# Mutating a minibinder against a Mycoplasmopsis meleagridis phospholipid-binding protein

The target was a phospholipid-binding protein from Mycoplasmopsis meleagridis.

Target sequence: MKITNYDYEITSNCFYEENSHTFLKNSAINTKGERFISFDLKWTKIKDAKSYALVLIDYEASRVIGQAFVHWIVANIKQNYLELGANINNKNIIQGLNSTVEGASDNRKGTIIECVPGGFKNNADKAADFFPPMPPDDRHLYTVKIYALDIEKINLENGYHLSELYEEMHNHIITEFETHFWFNPEGDK

Starting binder sequence: MSRSLPAAVFEMINIWLTAESDEARRRARRVYDDFMADPEASDKDRRKLAFFYRLHLDLLAARSQ

In silico complex, binder last:
């Protein structure tokens, strides 16, 4: 069932509703081998879209690491959906660097992680991937952004920066829309 | 008092990202045991850390294959 902010919706089989809030199921946080499995997403099909891009971002991470945390960057999505495990199995998409890459986070005085110097230290090959909600302090509200594009292909390699995606999308965005979901590590679904 | 929950979770994630399998397993177990032994840790926070520790072990087990 959709709840959207207006004319567009973004849904997942891994979402559930509680007290008029959308949550991601804890069971959606799962692994295959050494990788996490991305949850499924489906959104309103946009007329004349030739491809889509998706960004999953956590703005509440600013109180943890001093800045927003980018969990997933995806381009070259041909359909108005991403299947469960698309980060592993979808051969058409290209994935950008999530914020686990070394140097993308900061050990800031007065933040929750000030006692862990240097932030996350993932290598770029592994960071061109999905990193699931893992809020270390409390539940967080996550943002999924969808960009509907008038071009068929973004010509980038896996491991691109978010800024490079925005540069390629510039003047090609038909429309963009977003939704939000909570993730609570104490959730029982 | 040992680490707060956020510090423990962050350390487990970074251990998984950076350390070799035997070292990662040892360090993560110590983080877990220290937190669980802390009498000031709530049952709620123990459950949260247990969730992340299970995922850590699953990821490490895959390296051993």
């Amino acid at each position: 069932m959709k709840i959207t902010n207006y004319d567009y919706e973004i849904t997942s089989n891994c979402f559930y509703e509680e007290n008029s809030h959308t949550f991601l199921k804890n069971s959606a946080i799962n692994t295959k081998g050494e990788r996490f499995i991305s949850f499924d997403l489906k959104w309103t099909k946009i007329k004349d879209a030739k491809s889509y891009a998706l960004v999953l971002i956590d703005y509440e991470a600013s109180r943890v690491i001093g800045q927003a945390f980018v969990h997933w960057i995806v381009a070259n999505i041909k359909q108005n959906y991403l299947e469960l495990g698309a980060n592993i199995n979808n051969k058409n998409i290209i994935q950008g660097l999530n914020s686990t890459v070394e140097g993308a986070s900061d050990n800031r005085k007065g933040t929750i992680i000030e006692c862990v110097p240097g932030g996350f230290k993932n290598n770029a090959d592994k960071a061109a991937d999905f990193f699931p909600p893992m809020p270390p302090d409390d539940r967080h509200l996550y943002t999924v952004k969808i960009y509907a594009l008038d071009i068929e292909k973004i010509n980038l390699e896996n491991g691109y920066h978010l800024s490079e995606l925005y540069e390629e999308m510039h003047n090609h965005i038909i429309t963009e829309f977003e939704t939000h979901f909570w993730f609570n590590p104490e959730g029982d679904k | 008092m040992s680490r707060s929950l956020p510090a423990a979770v962050f350390e487990m994630i970074n251990i998984w990202l950076t350390a070799e399998s035997d070292e990662a397993r040892r360090r993560a177990r110590r983080v877990y045991d220290d937190f669980m032994a802390d009498p000031e840790a709530s049952d709620k926070d123990r459950r949260k850390l247990a969730f992340f520790y299970r995922l850590h072990l699953d990821l490490l087990a895959a390296r051993s294959q």

All structures and changes in binding described here were predicted by computation, not measured.

## 1. I13→Y, F52→Y, L55→Y and L59→R

Binder I13 packed against target F120, F131 and M134. Binder F52 touched target M134 and P185, L55 touched target I29 and M134, and L59 touched target T31 and F36. The binder bearing all four mutations was predicted to stick less well than the starting design, which was kept.

The variant could not be placed reliably on the target. Three tyrosines probably brought too much bulk and polarity to the hydrophobic patch around target M134, although the arginine may also have contributed.

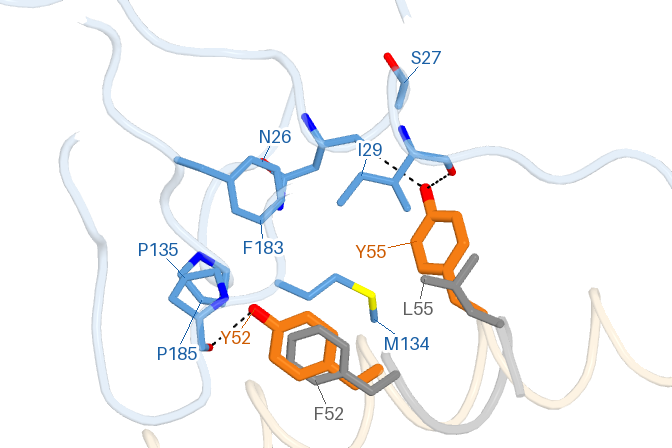
F52→Y and L55→Y near target I29, M134 and P185, with old side chains in gray, new ones in orange and target residues in blue. Each close-up shows one of several predicted models, with close polar atoms joined by dashes; the discussion ignores those that don't recur across predictions.

## 2. F10→Y

Binder F10 lay against target I113, V116 and F120. With tyrosine in its place, predicted binding was about the same as for the starting design, and the mutation was not adopted.

Y10 kept those contacts and formed hydrogen bonds to the backbone of target G119 and F120. These bonds may only have repaid the cost of pulling the hydroxyl out of water.

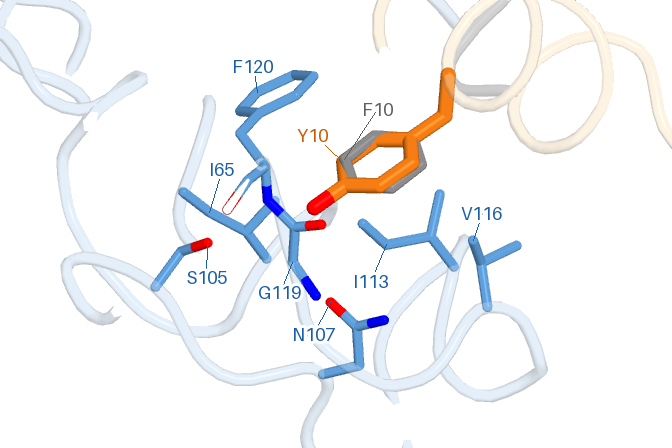
F10→Y with target I113, V116, G119 and F120.

## 3. A7→P, F10→Y and L17→Y

Binder A7 had no steady target contact, F10 touched target I113, V116 and F120, and L17 touched target N122. In the prediction, this variant looked like a worse binder than the starting design and was dropped.

Its position on the target was uncertain. Since F10→Y alone had been neutral, suspicion fell on the other mutations, especially the proline, which lacks the backbone NH used in helical hydrogen bonding.

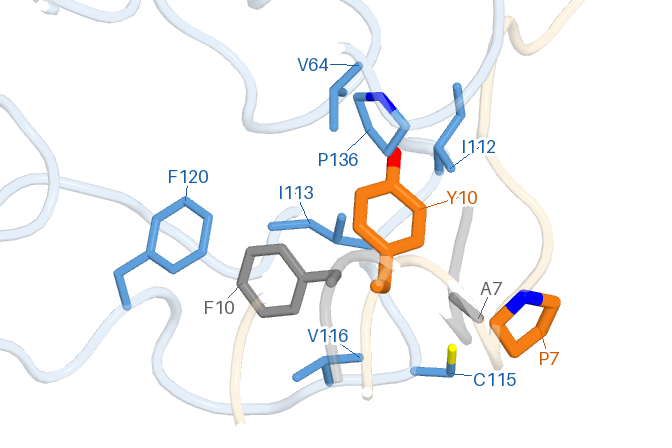
F10→Y and A7→P, laid onto the earlier design's pose, near target I112, I113, V116 and F120.

## 4. P6→G, F10→M, K48→M and R63→Y

Binder P6 touched target I112, P136 and D137, while F10 sat by target F120. In the binder's third helix, K48 met target P185 and E186, and R63 met target E34. The combination was computed to reduce affinity and was discarded.

No dependable binding arrangement emerged, so contacts could not explain the loss. Glycine may have loosened the first helix, and methionine at 48 removed a positive charge near acidic target residues.

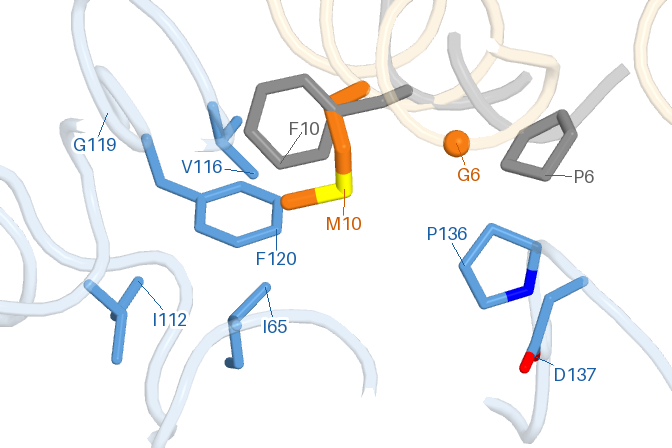
F10→M and P6→G with target I112, V116, F120 and P136.

## 5. L5→I, P6→N and A62→L

Binder L5 grazed target P136, P6 rested on target I112, P136 and D137, and A62 lay against target G33. With these mutations applied, binding was expected to weaken, so the starting design stayed.

The model could not settle on a placement, leaving the cause open. One possibility was that leucine needed more room than alanine had occupied beside target G33.

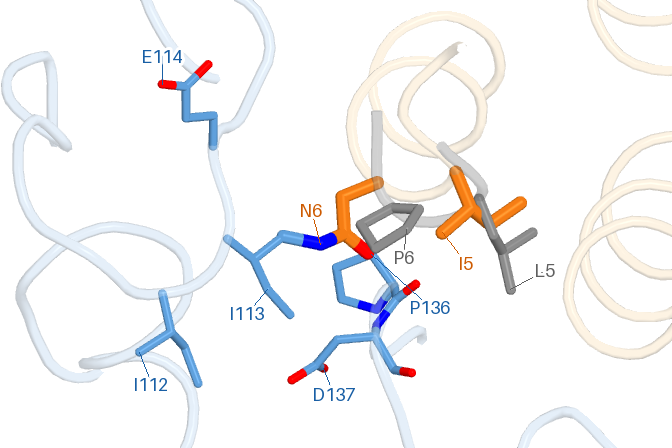
P6→N and L5→I near target I112, P136 and D137.

## 6. P6→E

Binder P6, beside target I112, P136 and D137, was now changed alone. Introducing glutamate gave essentially no shift in predicted binding, and proline was retained.

E6 touched the same target residues, suggesting that the proline ring was not essential. Elsewhere, binder R47 lost its salt bridge to target E186.

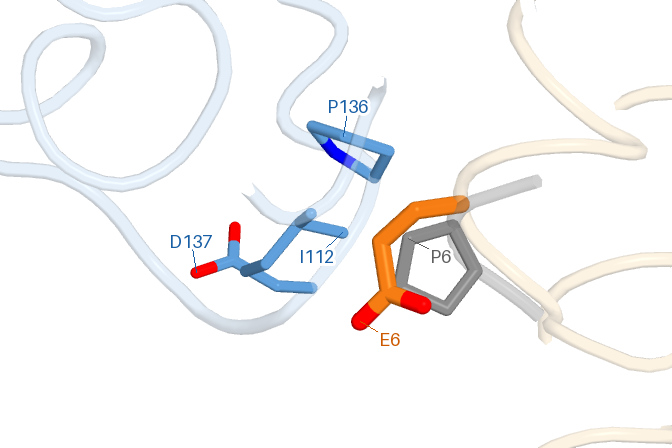
P6→E with target I112, P136 and D137.

## 7. L5→M, N14→H, L59→M and R63→F

Binder N14 hydrogen-bonded to the backbone of target G119 and K121 and touched target F120. Binder L5 brushed target P136, L59 met target T31 and F36, and R63 met target E34. The binder carrying these mutations was predicted to hold less well than the starting design and was set aside.

Its contacts could not be assigned with confidence. Histidine may have failed to reproduce the hydrogen-bond geometry of the asparagine amide, but that mutation was not tested alone.

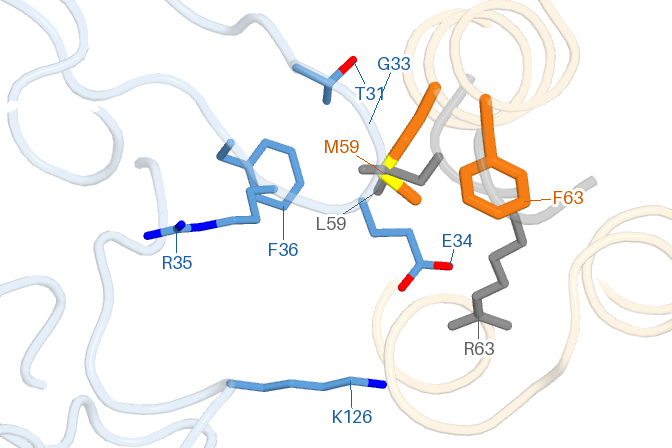
L59→M and R63→F near target T31, E34 and F36.

## 8. H56→M

Binder H56, in the third helix, made no consistent contact with the target. With methionine in place, predicted binding was stronger than for the starting design, and this variant became the best design so far.

M56 lightly touched target F36 and M134, and binder L5 now packed against target P136. A flexible, nonpolar side chain probably suited the edge of this hydrophobic patch better than the polar histidine ring.

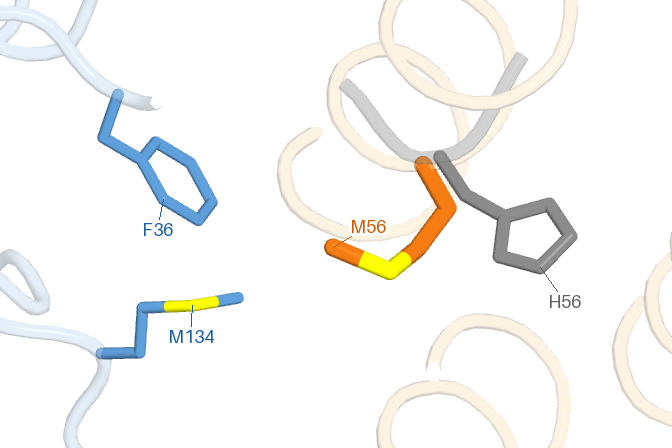
H56→M with target F36 and M134.

## 9. T18→N

Binder T18, in the first helix, only grazed target K121. The modelled T18→N variant looked like a worse binder than the best design so far and was not kept.

N18 packed against target K121, and binder F51 gained contact with target P185. However, binder L5 left target P136, and both K44 and R47 lost their interactions with target E186. These distant losses may have outweighed the gains in this background.

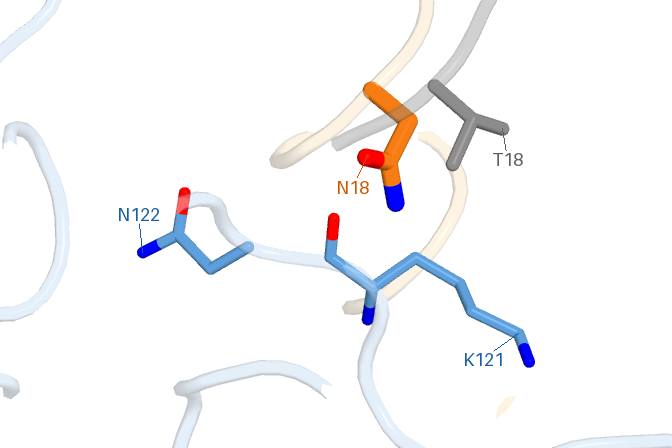
T18→N beside target K121 and N122.

## 10. F10→I, W16→Y and F51→Y

In the best design so far, binder F10 touched target I65 and F120, W16 touched target F36, and F51 touched target I29 and F183. The set was computed to enhance affinity, and all three mutations were carried forward with H56→M.

I10 nestled among target I113, V116, F120 and P136, Y16 stayed on target F36, and Y51 had no steady partner. Binder L17 reached target T100, while L5, K44 and K48 each lost some packing. Branched isoleucine may have fitted its hydrophobic surroundings better than a flat ring, though its share of the gain was not isolated.

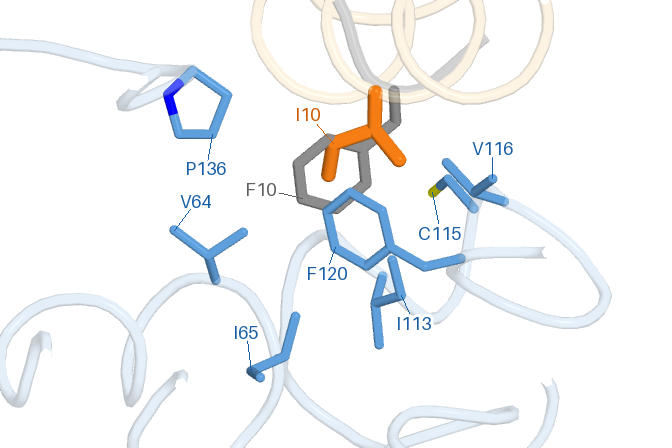
F10→I with target I65, I113, V116, F120 and P136.

## 11. V9→A, A28→I and A62→N

Binder V9 rested on target P136, A62 brushed target T31, and A28, in the second helix, had no steady target contact. With these mutations applied, binding was expected to strengthen, making this variant the best design so far.

A9 still touched target P136, N62 grazed target N30 and T31, and I28 remained off the interface. Binder P6 moved from target I112 and P136 to V64, and I10 left target P136. Binder K48 gained target D137, and L55 gained target M134. The smaller residue at 9 may have let the helices settle differently, but no single mutation could be credited.

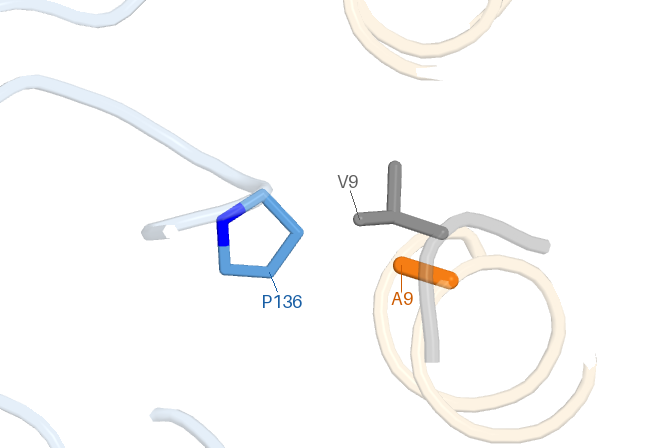
V9→A beside target P136.

## 12. M1→Q, T18→N, M36→Q and L55→M

Binder T18 now packed against target K121, and L55 against target M134. Binder M1 and M36 made no lasting target contact. Introducing the four mutations improved predicted binding over the best design so far, and all were kept.

N18 hydrogen-bonded to the backbone of target K121, M55 stayed on target M134, and neither glutamine engaged the target. Binder L17 exchanged its contact with target T100 for a backbone hydrogen bond to target K126, and R63 left target E34. Because T18→N alone had been unfavorable in variant 9, either its effect depended on the surrounding sequence or the other mutations outweighed its cost.

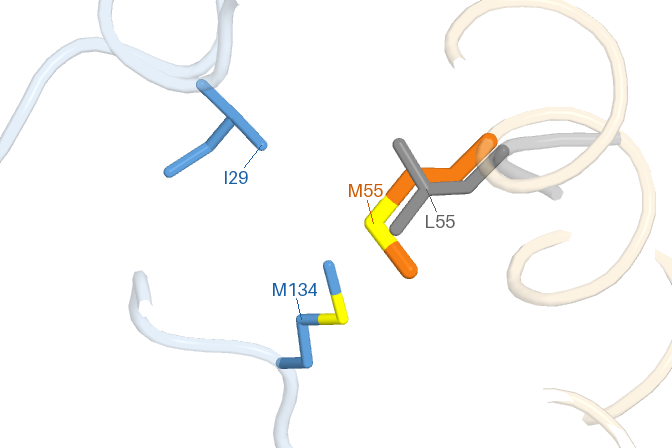
L55→M with target I29 and M134.

## 13. I10→L, M55→V and L59→S

Binder I10 lay against target G118 and F120, M55 against target M134, and L59 against target F36. The binder bearing these mutations was predicted to stick far less well than the best design so far and was rejected.

The binder shifted on the target. L10 spread across target V64, I112, I113, C115, F120 and P136, V55 moved to target I29 and F36, and S59 touched target T31. Shortening two side chains in the third helix probably weakened its hydrophobic grip, and the wider contacts at position 10 did not compensate.

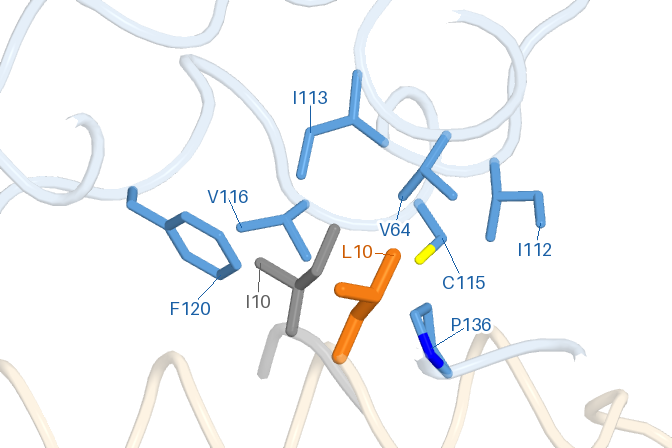
I10→L among target V64, I112, I113, F120 and P136.

## 14. I10→M, N14→V and Y51→R

Binder I10 touched target G118 and F120, N14 bonded to the backbone of target G119 and K121, and Y51 leaned on target E186. With these mutations in place, modelled binding was weaker than for the best design so far, which stood.

M10 reached target V64, I112, I113, F120 and P136, and R51 hydrogen-bonded to the backbone of target E186 and G187. V14 touched target V116 and G119, but its side chain could not replace the asparagine's hydrogen bonds, a plausible source of the decline.

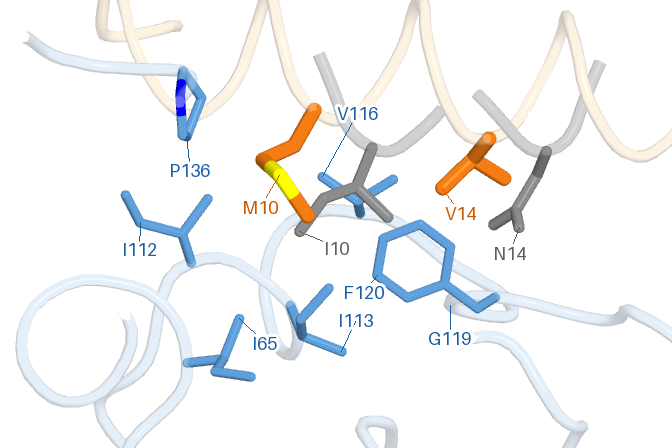
I10→M and N14→V with target I113, V116, G119 and F120.

## 15. P6→V, D34→E, L59→A and N62→D

Binder P6 touched target V64, L59 touched target F36, and N62 hydrogen-bonded to target N30. Binder D34 had no steady target partner. In the prediction, this variant looked like a poorer binder than the best design so far and was dropped.

V6 and A59 kept the same partners, binder E34 stayed off the interface, and D62 only brushed target N30 and T31. The lost hydrogen bond and the smaller side chain on target F36 may both have mattered.

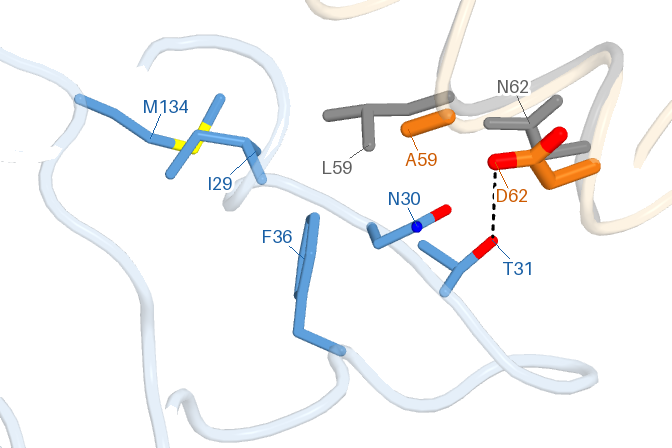
L59→A and N62→D near target N30, T31 and F36.

## 16. L17→D, F52→M and N62→S

Binder L17 touched target N122 and made a backbone hydrogen bond to target K126. Binder F52 covered target M134 and P136, and N62 bonded to target N30. The combination was computed to reduce affinity sharply relative to the best design so far and was discarded.

No reliable placement was found. Putting a charge where leucine had packed, or removing the aromatic ring from target M134, could each have been costly.

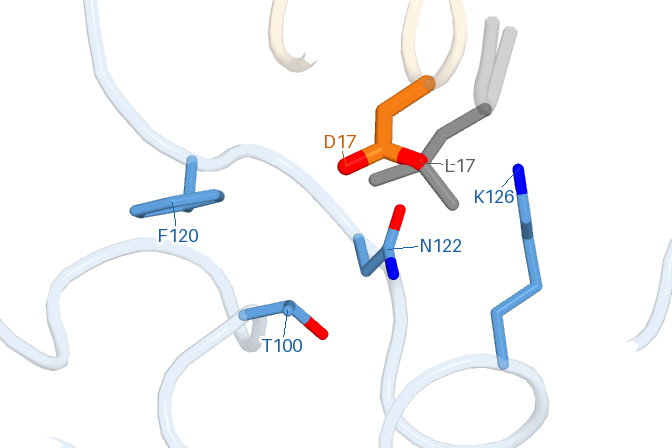
L17→D with target T100, F120, N122 and K126.

## 17. I13→A, K48→Y, M56→K and L59→P

Binder I13 sat among target F120, F131 and M134, while K48 touched target D137 and formed a salt bridge with target E186. Binder M56 and L59 met target M134 and F36, respectively. With these mutations applied, binding was expected to weaken greatly, so the best design so far was unchanged.

The modelled complex was too uncertain to identify a cause. Each mutation carried a chemical risk: alanine could leave a cavity, tyrosine removed a favorable charge, lysine placed a charge by a hydrophobic patch, and proline could kink the third helix.

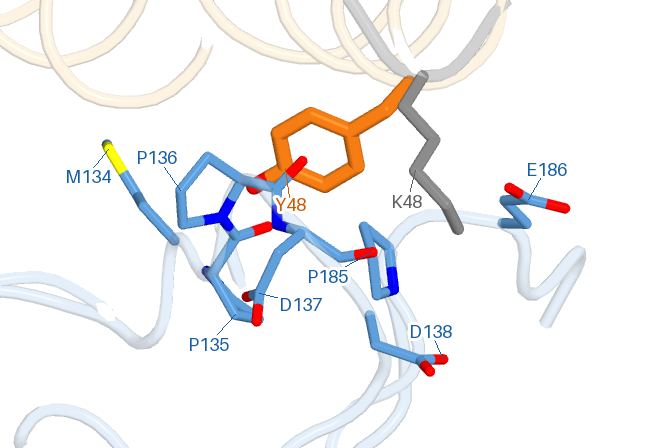
K48→Y, laid onto the earlier design's pose, near target D137, P185 and E186.

## 18. N14→E, R47→M and F52→L

Binder N14 bonded to the backbone of target G119 and K121, R47 formed a salt bridge with target E186, and F52 packed against target M134 and P136. Introducing these mutations brought a large decline in predicted binding from the best design so far, and none was kept.

E14 formed a salt bridge with target K121 but lacked the backbone hydrogen bonds. M47 merely grazed target E186, and L52 lost steady contact. The new charge pair apparently could not offset these combined losses.

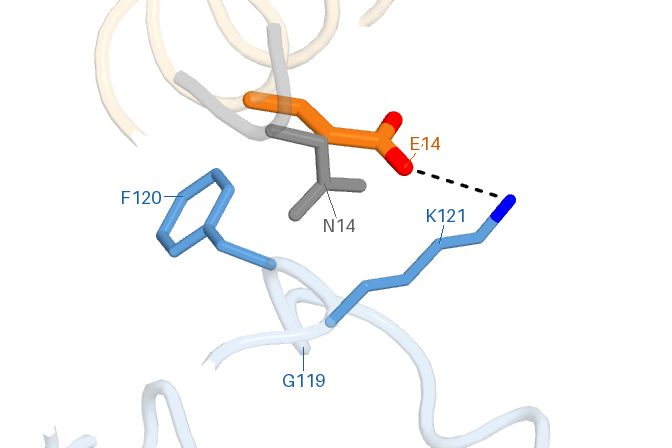
N14→E with target G119, F120 and K121.

## The final design and what the target wants

Variant 12 was the best overall, with far stronger predicted binding than the start and a confidently modelled interface. It carried M1→Q, V9→A, F10→I, W16→Y, T18→N, A28→I, M36→Q, F51→Y, L55→M, H56→M and A62→N.

Final binder sequence: QSRSLPAAAIEMINIYLNAESDEARRRIRRVYDDFQADPEASDKDRRKLAYFYRMMLDLLANRSQ

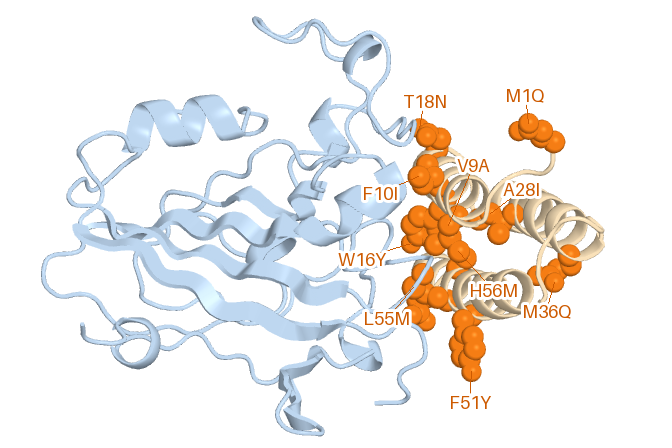
The whole final complex, with the target in pale blue, the binder in pale orange and side chains that differ from the start as orange spheres.

The predictions favored a hydrophobic face built from the binder's first and third helices. Isoleucines at binder positions 10 and 13 met target F120, while binder I13, F52, M55 and M56 surrounded target M134. Binder Y16 and L59 covered target F36, and a small alanine at 9 sufficed against target P136. Only methionine at 56 was shown to help on its own, and the other gains came in groups.

Around this core, the predictions favored neutral amides and positive charges. Binder N14 bonded to the backbone of target G119 and K121, N62 bonded to target N30, and R47 and K48 paired with target E186. Asparagine at binder position 18 appeared in an improved design only alongside other mutations.

Variants fared worse in the predictions when they shortened the hydrophobic side chains at binder positions 13, 52, 55 or 59, crowded target M134 with tyrosines, put charges at 17, 56 or 59, replaced N14, removed the positive charge at 47 or 48, or introduced proline into a helix. These changes were all tested in combination, so their individual costs remained uncertain, but the predictions favored avoiding them.